The binder covers a surface made of helices, strands and a long loop on its target, an Orc1-like AAA ATPase domain-containing protein from Ustilaginomycotina. It is an 84-residue minibinder that meets this surface with three helices.

Target sequence: MSGASSNLTERMDLPGHEQTRQFVQQTGAATFTLDGERGTGKSQLCAQQADGRFTCVEIALEAKSLFSTMQSLNFFCTLPQDPAKTHINCQRIPSS

Starting binder: NGGERRREEALENARLATWLEFQQAFAEEVSIETLKILIRLVRRFAREERRAGSPKFLIAQFAETAKVFKRVRLRKMREAAAAQ

Modelled complex:
């Protein structure tokens, strides 16, 4: 069974993944939130700016795919403490 | 009051189950070596949240994620060994 050990980046070459990479690079933010309704094929990705404001874009990826893209870009994503909230928080993993 | 708490617990459980499905799908797409690193990272997160006195739900998402990653990693190692 190949594919189980596949490089995640190779599976993430769809246009939405590239848009996400560019947005992460352009904003330089360490914290993002993402949210998307199942079945819509799109999600909102928001960068938390230093002043606390959010800059948001629409990404043509289901939330599950956007979550995976964010984690492949050296972020780790978590559920919010409030179980009523639907968004996912992604924080940049510190590098040496 | 008991009904509200039961509803909140049900929401937490449903959210956690969906979350673990996301993490399972992600784990299937990454290498055995990457999973080893992620297991270490997520276990560290669980310890840090536990030390900080964080809600059980937050601690559980990390602890349960580590279990998912370990299960997937062990299965991949077993499959790789069987292919030899």
């Amino acid at each position: 069974m190949s594919g189980a050990s596949s490089n995640l980046t190779e599976r993430m070459d769809l246009p939405g993944h590239e848009q996400t990479r560019q947005f992460v690079q352009q904003t330089g933010a360490a914290t993002f939130t993402l949210d998307g309704e199942r079945g819509t094929g799109k999600s909102q990705l928001c960068a938390q700016q230093a002043d606390g404001r959010f800059t948001c874009v629409e990404i043509a990826l289901e939330a599950k795919s956007l979550f995976s893209t964010m984690q492949s870009l050296n972020f780790f994503c978590t559920l919010p403490q409030d179980p009523a909230k639907t968004h996912i928080n992604c924080q940049r993993i510190p590098s040496s | 009051n008991g009904g509200e708490r039961r509803r909140e617990e049900a929401l937490e459980n449903a959210r956690l189950a969906t979350w673990l499905e996301f993490q399972q799908a992600f784990a299937e797409e990454v290498s055995i070596e990457t999973l080893k690193i992620l297991i270490r990272l997520v276990r560290r997160f669980a310890r840090e949240e536990r030390r900080a006195g964080s809600p059980k739900f937050l601690i559980a998402q990390f602890a349960e994620t580590a279990k998912v990653f370990k299960r997937v990693r062990l299965r991949k190692m077993r499959e790789a060994a069987a292919a030899q």

All structures and effects here are computed, not measured, with each effect based on a model's rating of the predicted interface. Every round alters the current lead, the best binder so far, and its swaps carry forward only if the variant takes over that role.

Round 1 is p.Arg15Gln in helix 1, where the arginine hydrogen-bonds to the backbone of target Pro83 and Lys85. Computed scoring places it below the starting design, which stays the lead. The model cannot place the variant reliably; glutamine may be too short to reach the target loop as arginine does.

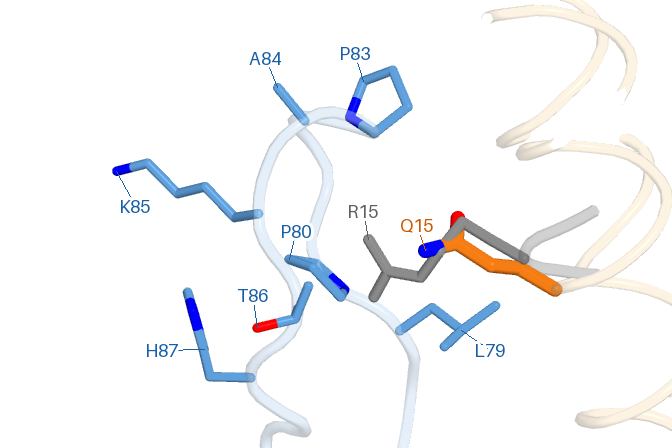
Swap p.Arg15Gln, with the old side chain gray, the new one orange and target residues, including Pro83 and Lys85, blue. Only one of the repeated predictions is pictured each time, with dashes for its possible hydrogen bonds; the description keeps to bonds found in a majority of the models.

Round 2 is p.Glu8Arg + p.Val42Tyr. Binder Glu8, in helix 1, has no steady contact, while Val42, in helix 2, rests against target Phe76. The predicted consequence is greatly strengthened binding, and this becomes the current lead. Tyr42 stays on target Phe76, and Arg8 grazes target Pro83. The binder shifts, bringing its Leu11 onto target Pro83, while its Arg15 trades the backbone bond at target Pro83 for bonding and packing at Thr86. A better seat on the loop may explain the gain, but neither swap can be credited alone.

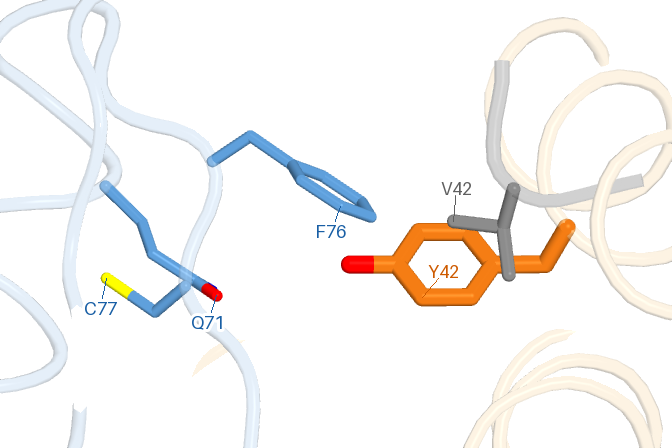
Swap p.Val42Tyr beside target Gln71, Phe76 and Cys77.

Round 3 is p.Glu12Phe + p.Gln23Leu, both in helix 1. Glu12 lies against target Pro83; Gln23 touches target Phe67 and hydrogen-bonds to target Gln71. This form is predicted to grip far less tightly and is dropped. No dependable arrangement emerges. Leucine cannot make the hydrogen bond, though either swap could be responsible.

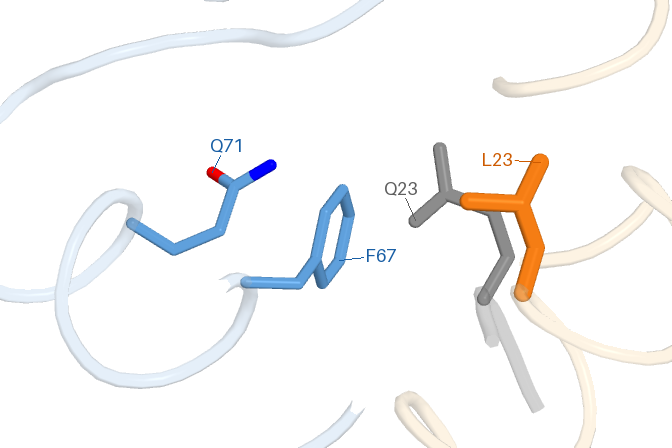
Swap p.Gln23Leu with target Phe67 and Gln71.

Round 4, p.Gln23Lys, changes only that partner of target Phe67 and Gln71. Per the model, it probably impairs recognition severely, so the lead stands. Its placement is uncertain. Unlike glutamine, lysine cannot accept a hydrogen bond, and its charge may be costly to bury here.

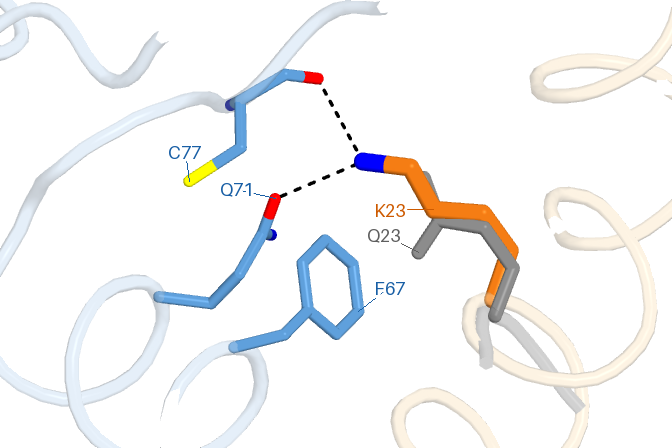
Swap p.Gln23Lys near target Phe67, Gln71 and Cys77.

Round 5, p.Gln23His + p.Tyr42Val, replaces the same glutamine and the tyrosine lying on target Phe76. For this variant, predicted affinity declines sharply, and neither swap is kept. With no trustworthy complex, a misplaced histidine hydrogen bond and the missing tyrosine ring are both possible causes.

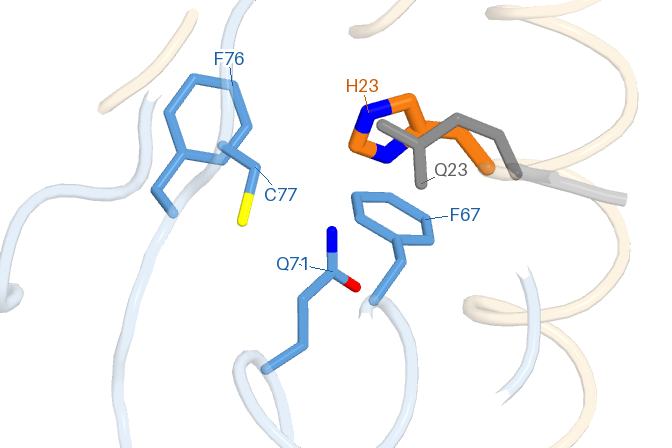
Swap p.Gln23His among target Phe67, Gln71 and Phe76.

Round 6 takes p.Glu12Phe alone, at the contact with target Pro83. Computed scoring puts it far below the current lead. The model finds no settled fit, perhaps because a bulky ring crowds the loop. This swap could account for the drop in round 3 by itself.

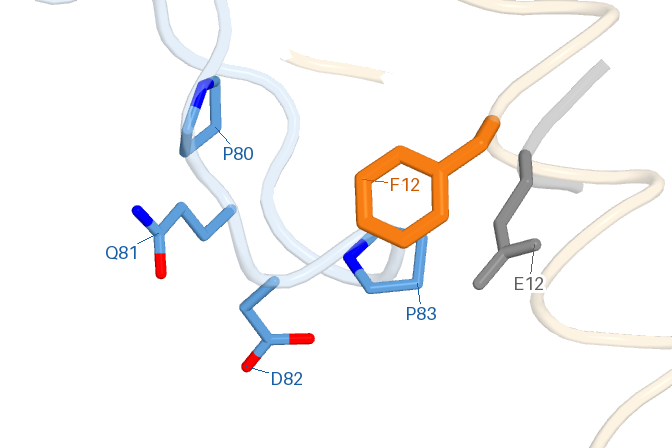
Swap p.Glu12Phe beside target Pro80 through Pro83.

Round 7 is p.Phe26Pro, removing a helix 1 ring that leans on target Ser68 and Gln71. The expected consequence is much weaker binding, and the lead is unchanged. New contacts cannot be read reliably. Proline gives up the ring's packing and, lacking a backbone NH, may also distort the helix.

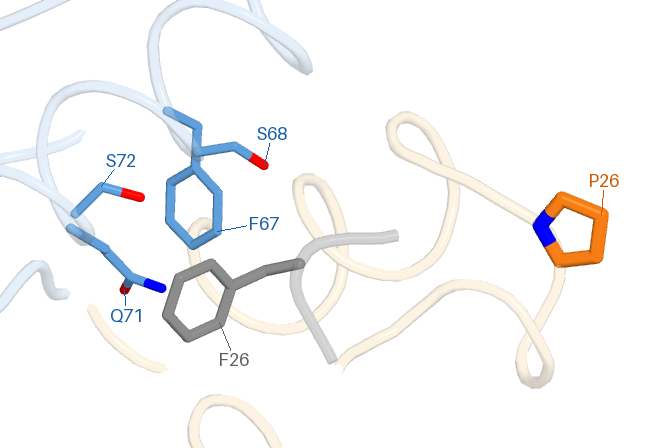
Swap p.Phe26Pro, laid onto the earlier design's pose, near target Ser68 and Gln71.

Round 8 is p.Glu21Asp + p.Gln61Phe. In helix 1, Glu21 forms salt bridges with target Arg38 and Lys64; in helix 3, Gln61 touches target Leu79 and bonds to its backbone. This form grips far less tightly in the model and is set aside. Its position is unresolved. Aspartate's shorter reach, phenylalanine's lack of hydrogen-bonding groups, or both may be at fault.

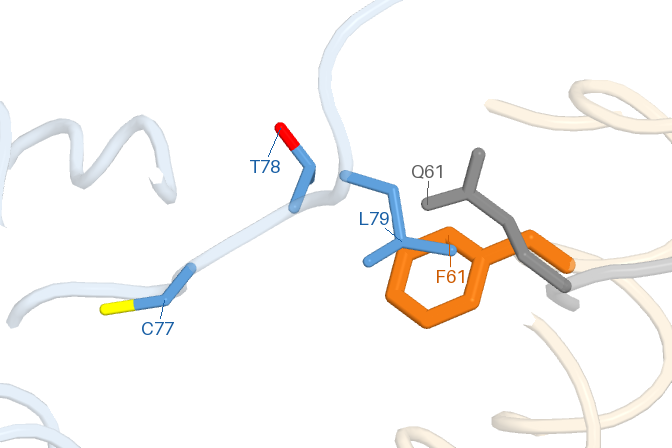
Swap p.Gln61Phe with target Cys77, Thr78 and Leu79.

Round 9 is p.Thr18Glu, at a helix 1 threonine that only brushes target Arg38. Per the model, it probably enhances recognition, and it joins the current lead. Glu18 forms a salt bridge with that arginine, suggesting that added length and negative charge turn a marginal contact into a useful one.

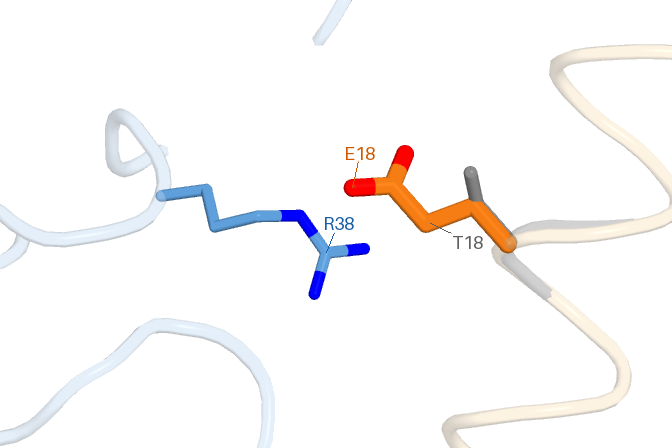
Swap p.Thr18Glu next to target Arg38.

Round 10 is p.Arg15Glu. The arginine now lies against target Leu79 and Thr86 and bonds to the target backbone at Lys85, Thr86 and His87. Predicted affinity falls steeply, so arginine stays. No clear complex forms in the model, plausibly because glutamate cannot donate hydrogen bonds to backbone carbonyls.

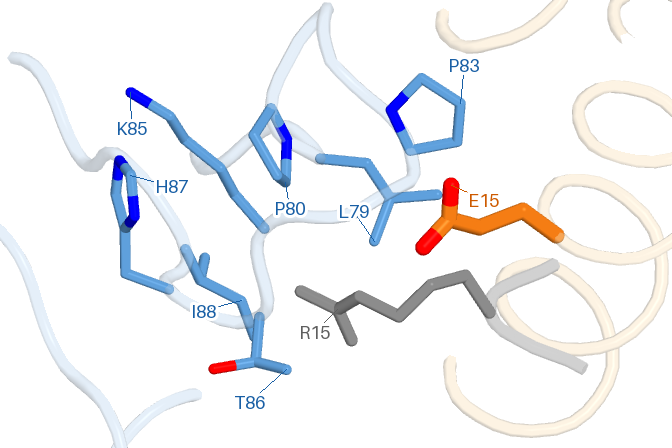
Swap p.Arg15Glu by target Lys85, Thr86 and His87.

Round 11, p.Gln23Phe, returns to the glutamine touching target Phe67 and Gln71. The model ranks it far below the current lead. Its contacts are uncertain, but a ring may be too bulky here and cannot replace the amide's hydrogen bond.

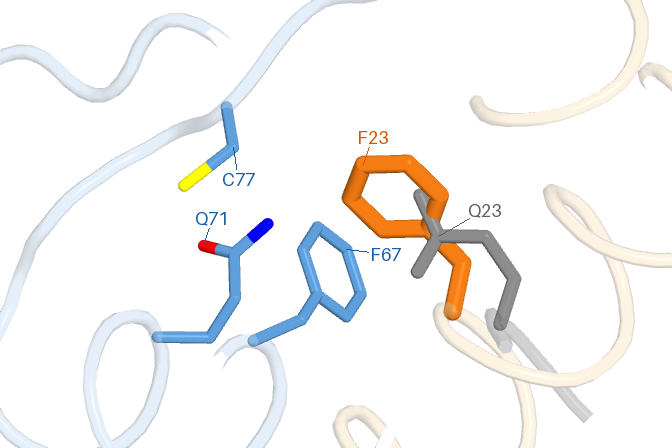
Swap p.Gln23Phe with target Phe67, Gln71 and Cys77.

Round 12 is p.Phe57Met in helix 3, where the ring covers target Leu79, Gln81 and Pro83. The predicted consequence is greatly weakened binding, and the swap is dropped. The variant has no reliable placement. Although hydrophobic, flexible methionine may support the loop less well than a flat ring.

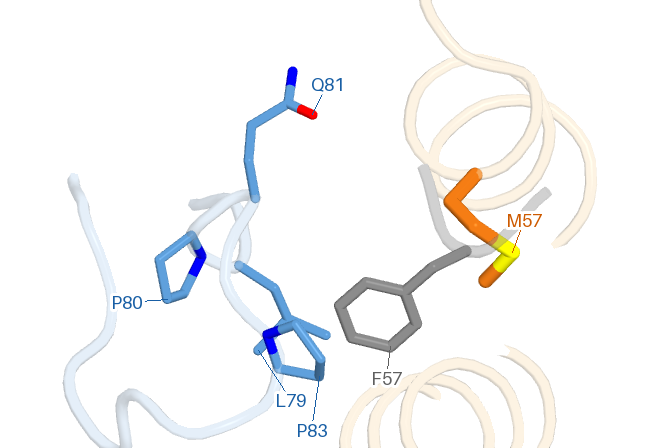
Swap p.Phe57Met near target Leu79, Gln81 and Pro83.

Round 13, p.Arg15Gln + p.Phe62Gln, replaces the loop-binding arginine and a helix 3 ring resting on target Phe76 and Thr78. This form is expected to hold the target far more loosely and is not kept. The model settles on no arrangement; lost backbone bonds and lost hydrophobic packing may both contribute.

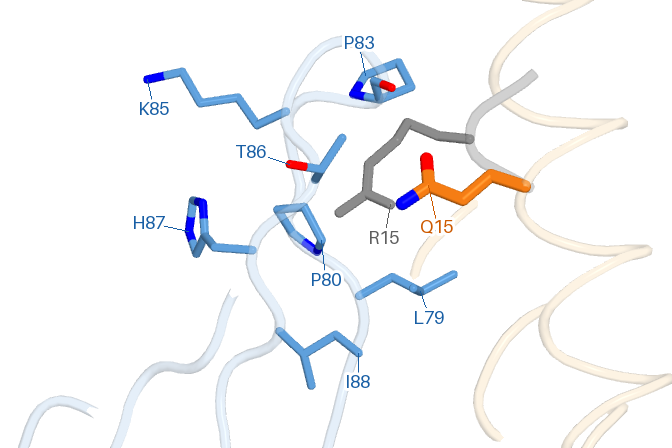
Swap p.Arg15Gln alongside target Leu79 and Lys85 through Ile88.

Round 14, p.Phe62Val, changes only the ring on target Phe76 and Thr78. Per the model, it probably impairs recognition, so phenylalanine stays. Val62 keeps target Phe76 but loses Thr78. Binder Pro55 and Gln61 gain contacts, while binder Arg15 loses part of its hold on the loop and Glu21 its bridge to target Arg38. Valine seems too small to span this strand.

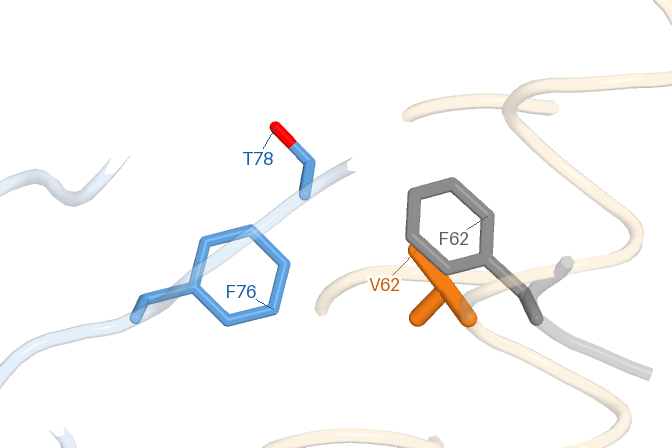
Swap p.Phe62Val beside target Phe76 and Thr78.

Round 15 is p.Trp19Arg + p.Phe26Asn. In helix 1, Trp19 contacts target Phe67, Cys77, Thr78, Leu79 and Ile88, and Phe26 meets target Ser68 and Gln71. Computed affinity declines heavily, leaving the lead in place. No credible fit appears. Charge in a largely hydrophobic patch could be responsible, as could losing the ring at binder position 26.

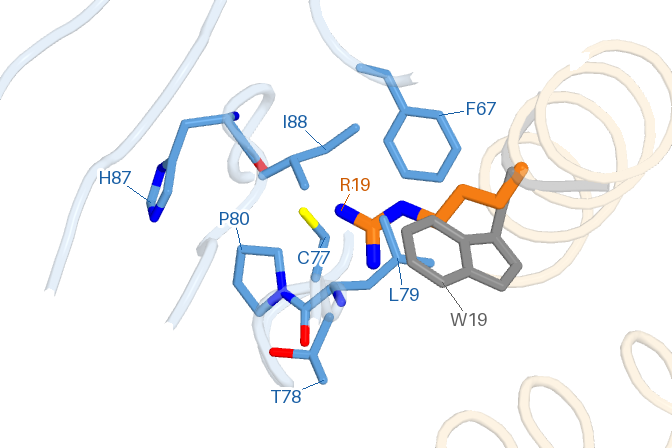
Swap p.Trp19Arg, laid onto the earlier design's pose, among target Phe67, Leu79 and Ile88.

Round 16, p.Trp19Leu, replaces the tryptophan in that same patch. Computed scoring places it above the current lead, which it replaces. Leu19 touches just target Phe67 and Leu79. Binder Glu21, Leu41 and Pro55 gain packing on target Lys64, Ile93 and Gln81 respectively, while binder Tyr42 leaves target Phe76 and binder Phe57 leaves target Pro83. A smaller hydrophobic side chain may let the surrounding interface settle better.

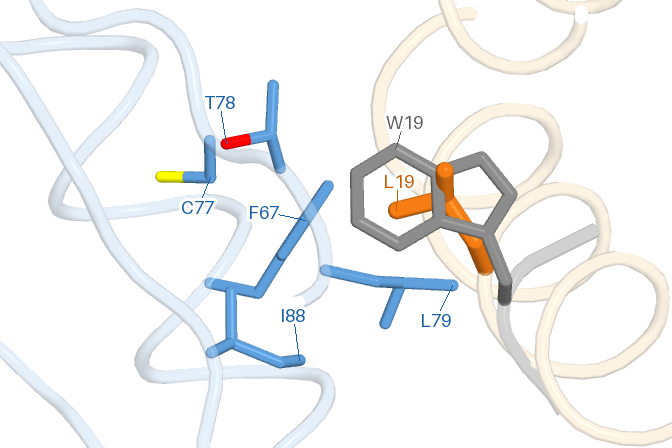
Swap p.Trp19Leu with target Phe67, Leu79 and Ile88.

Round 17 is p.Ser31Phe + p.Phe57Val. Ser31, in a binder loop, skims target Asn7, and Phe57 sits on target Leu79 and Gln81. This form is predicted to grip much less tightly and is discarded. Its contacts are unresolved. Losing the Phe57 ring would fit round 12, but the other swap may contribute.

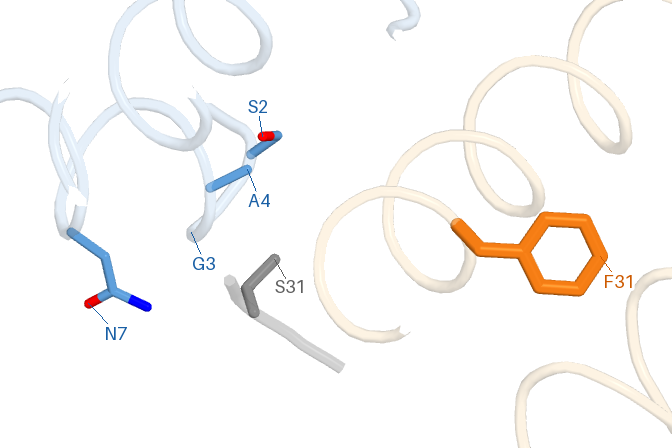
Swap p.Ser31Phe, laid onto the earlier design's pose, near target Ala4 and Asn7.

Round 18, p.Arg15Asn + p.Gln23Met, replaces the side chains that hydrogen-bond to the target's Lys85 to His87 backbone and to its Gln71. Per the model, the pair probably impairs recognition, and the lead holds. Asn15 bonds only to the backbone of target Pro83, and Met23 touches target Phe67 and Gln71 without a hydrogen bond. Binder Tyr42 now bonds to target Gln71 and binder Leu58 meets target Thr78, apparently too little compensation.

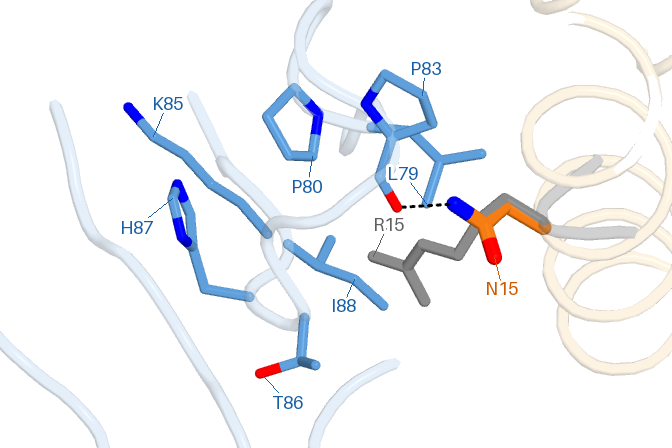
Swap p.Arg15Asn by target Pro83, Lys85, Thr86 and His87.

Round 19 is p.Phe26Gln, at a ring now touching target Leu8, Ser68 and Gln71. Predicted affinity declines sharply, so the swap is not kept. Gln26 hydrogen-bonds to target Gln71 but loses the other partners, and packing on target Lys64 and Gln81 also thins. Despite new contacts from binder Tyr42 and Leu58, polar bonding seems a poor substitute for the ring's broad surface.

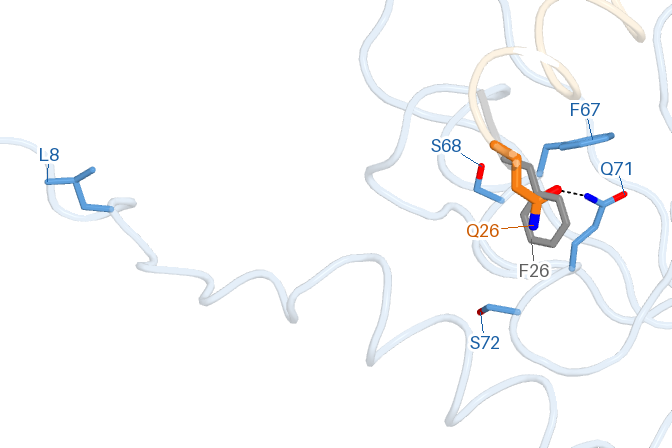
Swap p.Phe26Gln among target Leu8, Ser68 and Gln71.

The best design overall is that of round 16, p.Glu8Arg + p.Thr18Glu + p.Trp19Leu + p.Val42Tyr. It is predicted to bind far better than the start, with a confidently modelled interface.

Its sequence: NGGERRRREALENARLAELLEFQQAFAEEVSIETLKILIRLYRRFAREERRAGSPKFLIAQFAETAKVFKRVRLRKMREAAAAQ

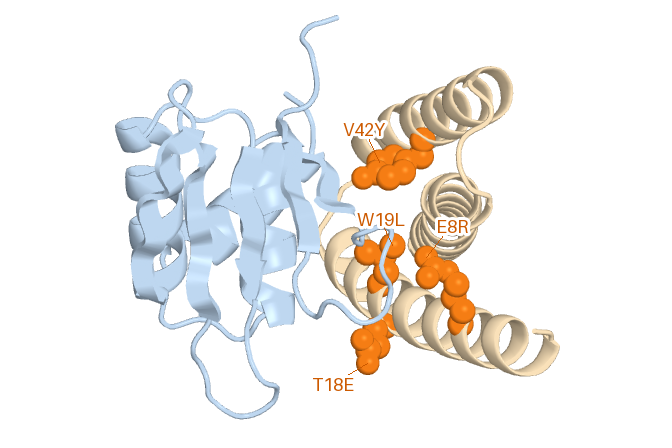
The whole final complex, target pale blue and binder pale orange, with side chains that differ from the start as orange spheres.

The predictions favor a binder that combines hydrophobic packing with well-placed polar groups. They prefer phenylalanine at binder position 26 against the target helices, at 57 on the loop and at 62 on the strand. At 19, leucine suits target Phe67 and Leu79 better than tryptophan does. Binder Phe22 and Phe45 also line the interface but are untested.

Among the binder's polar residues, the predictions favor Arg15 for the target loop's backbone, Gln23 for target Gln71 and Glu12 beside target Pro83. Glutamates at 18 and 21 suit the target's basic Arg38 and Lys64 region, although only Glu21 shows salt bridges in the final complex. Binder Arg8 and Tyr42 are supported only as a pair. The model argues against shortening or reversing the charge of Arg15, putting lysine or a ring at 23, placing phenylalanine at 12, and trading the rings at 26, 57 and 62 for smaller, flexible or polar side chains.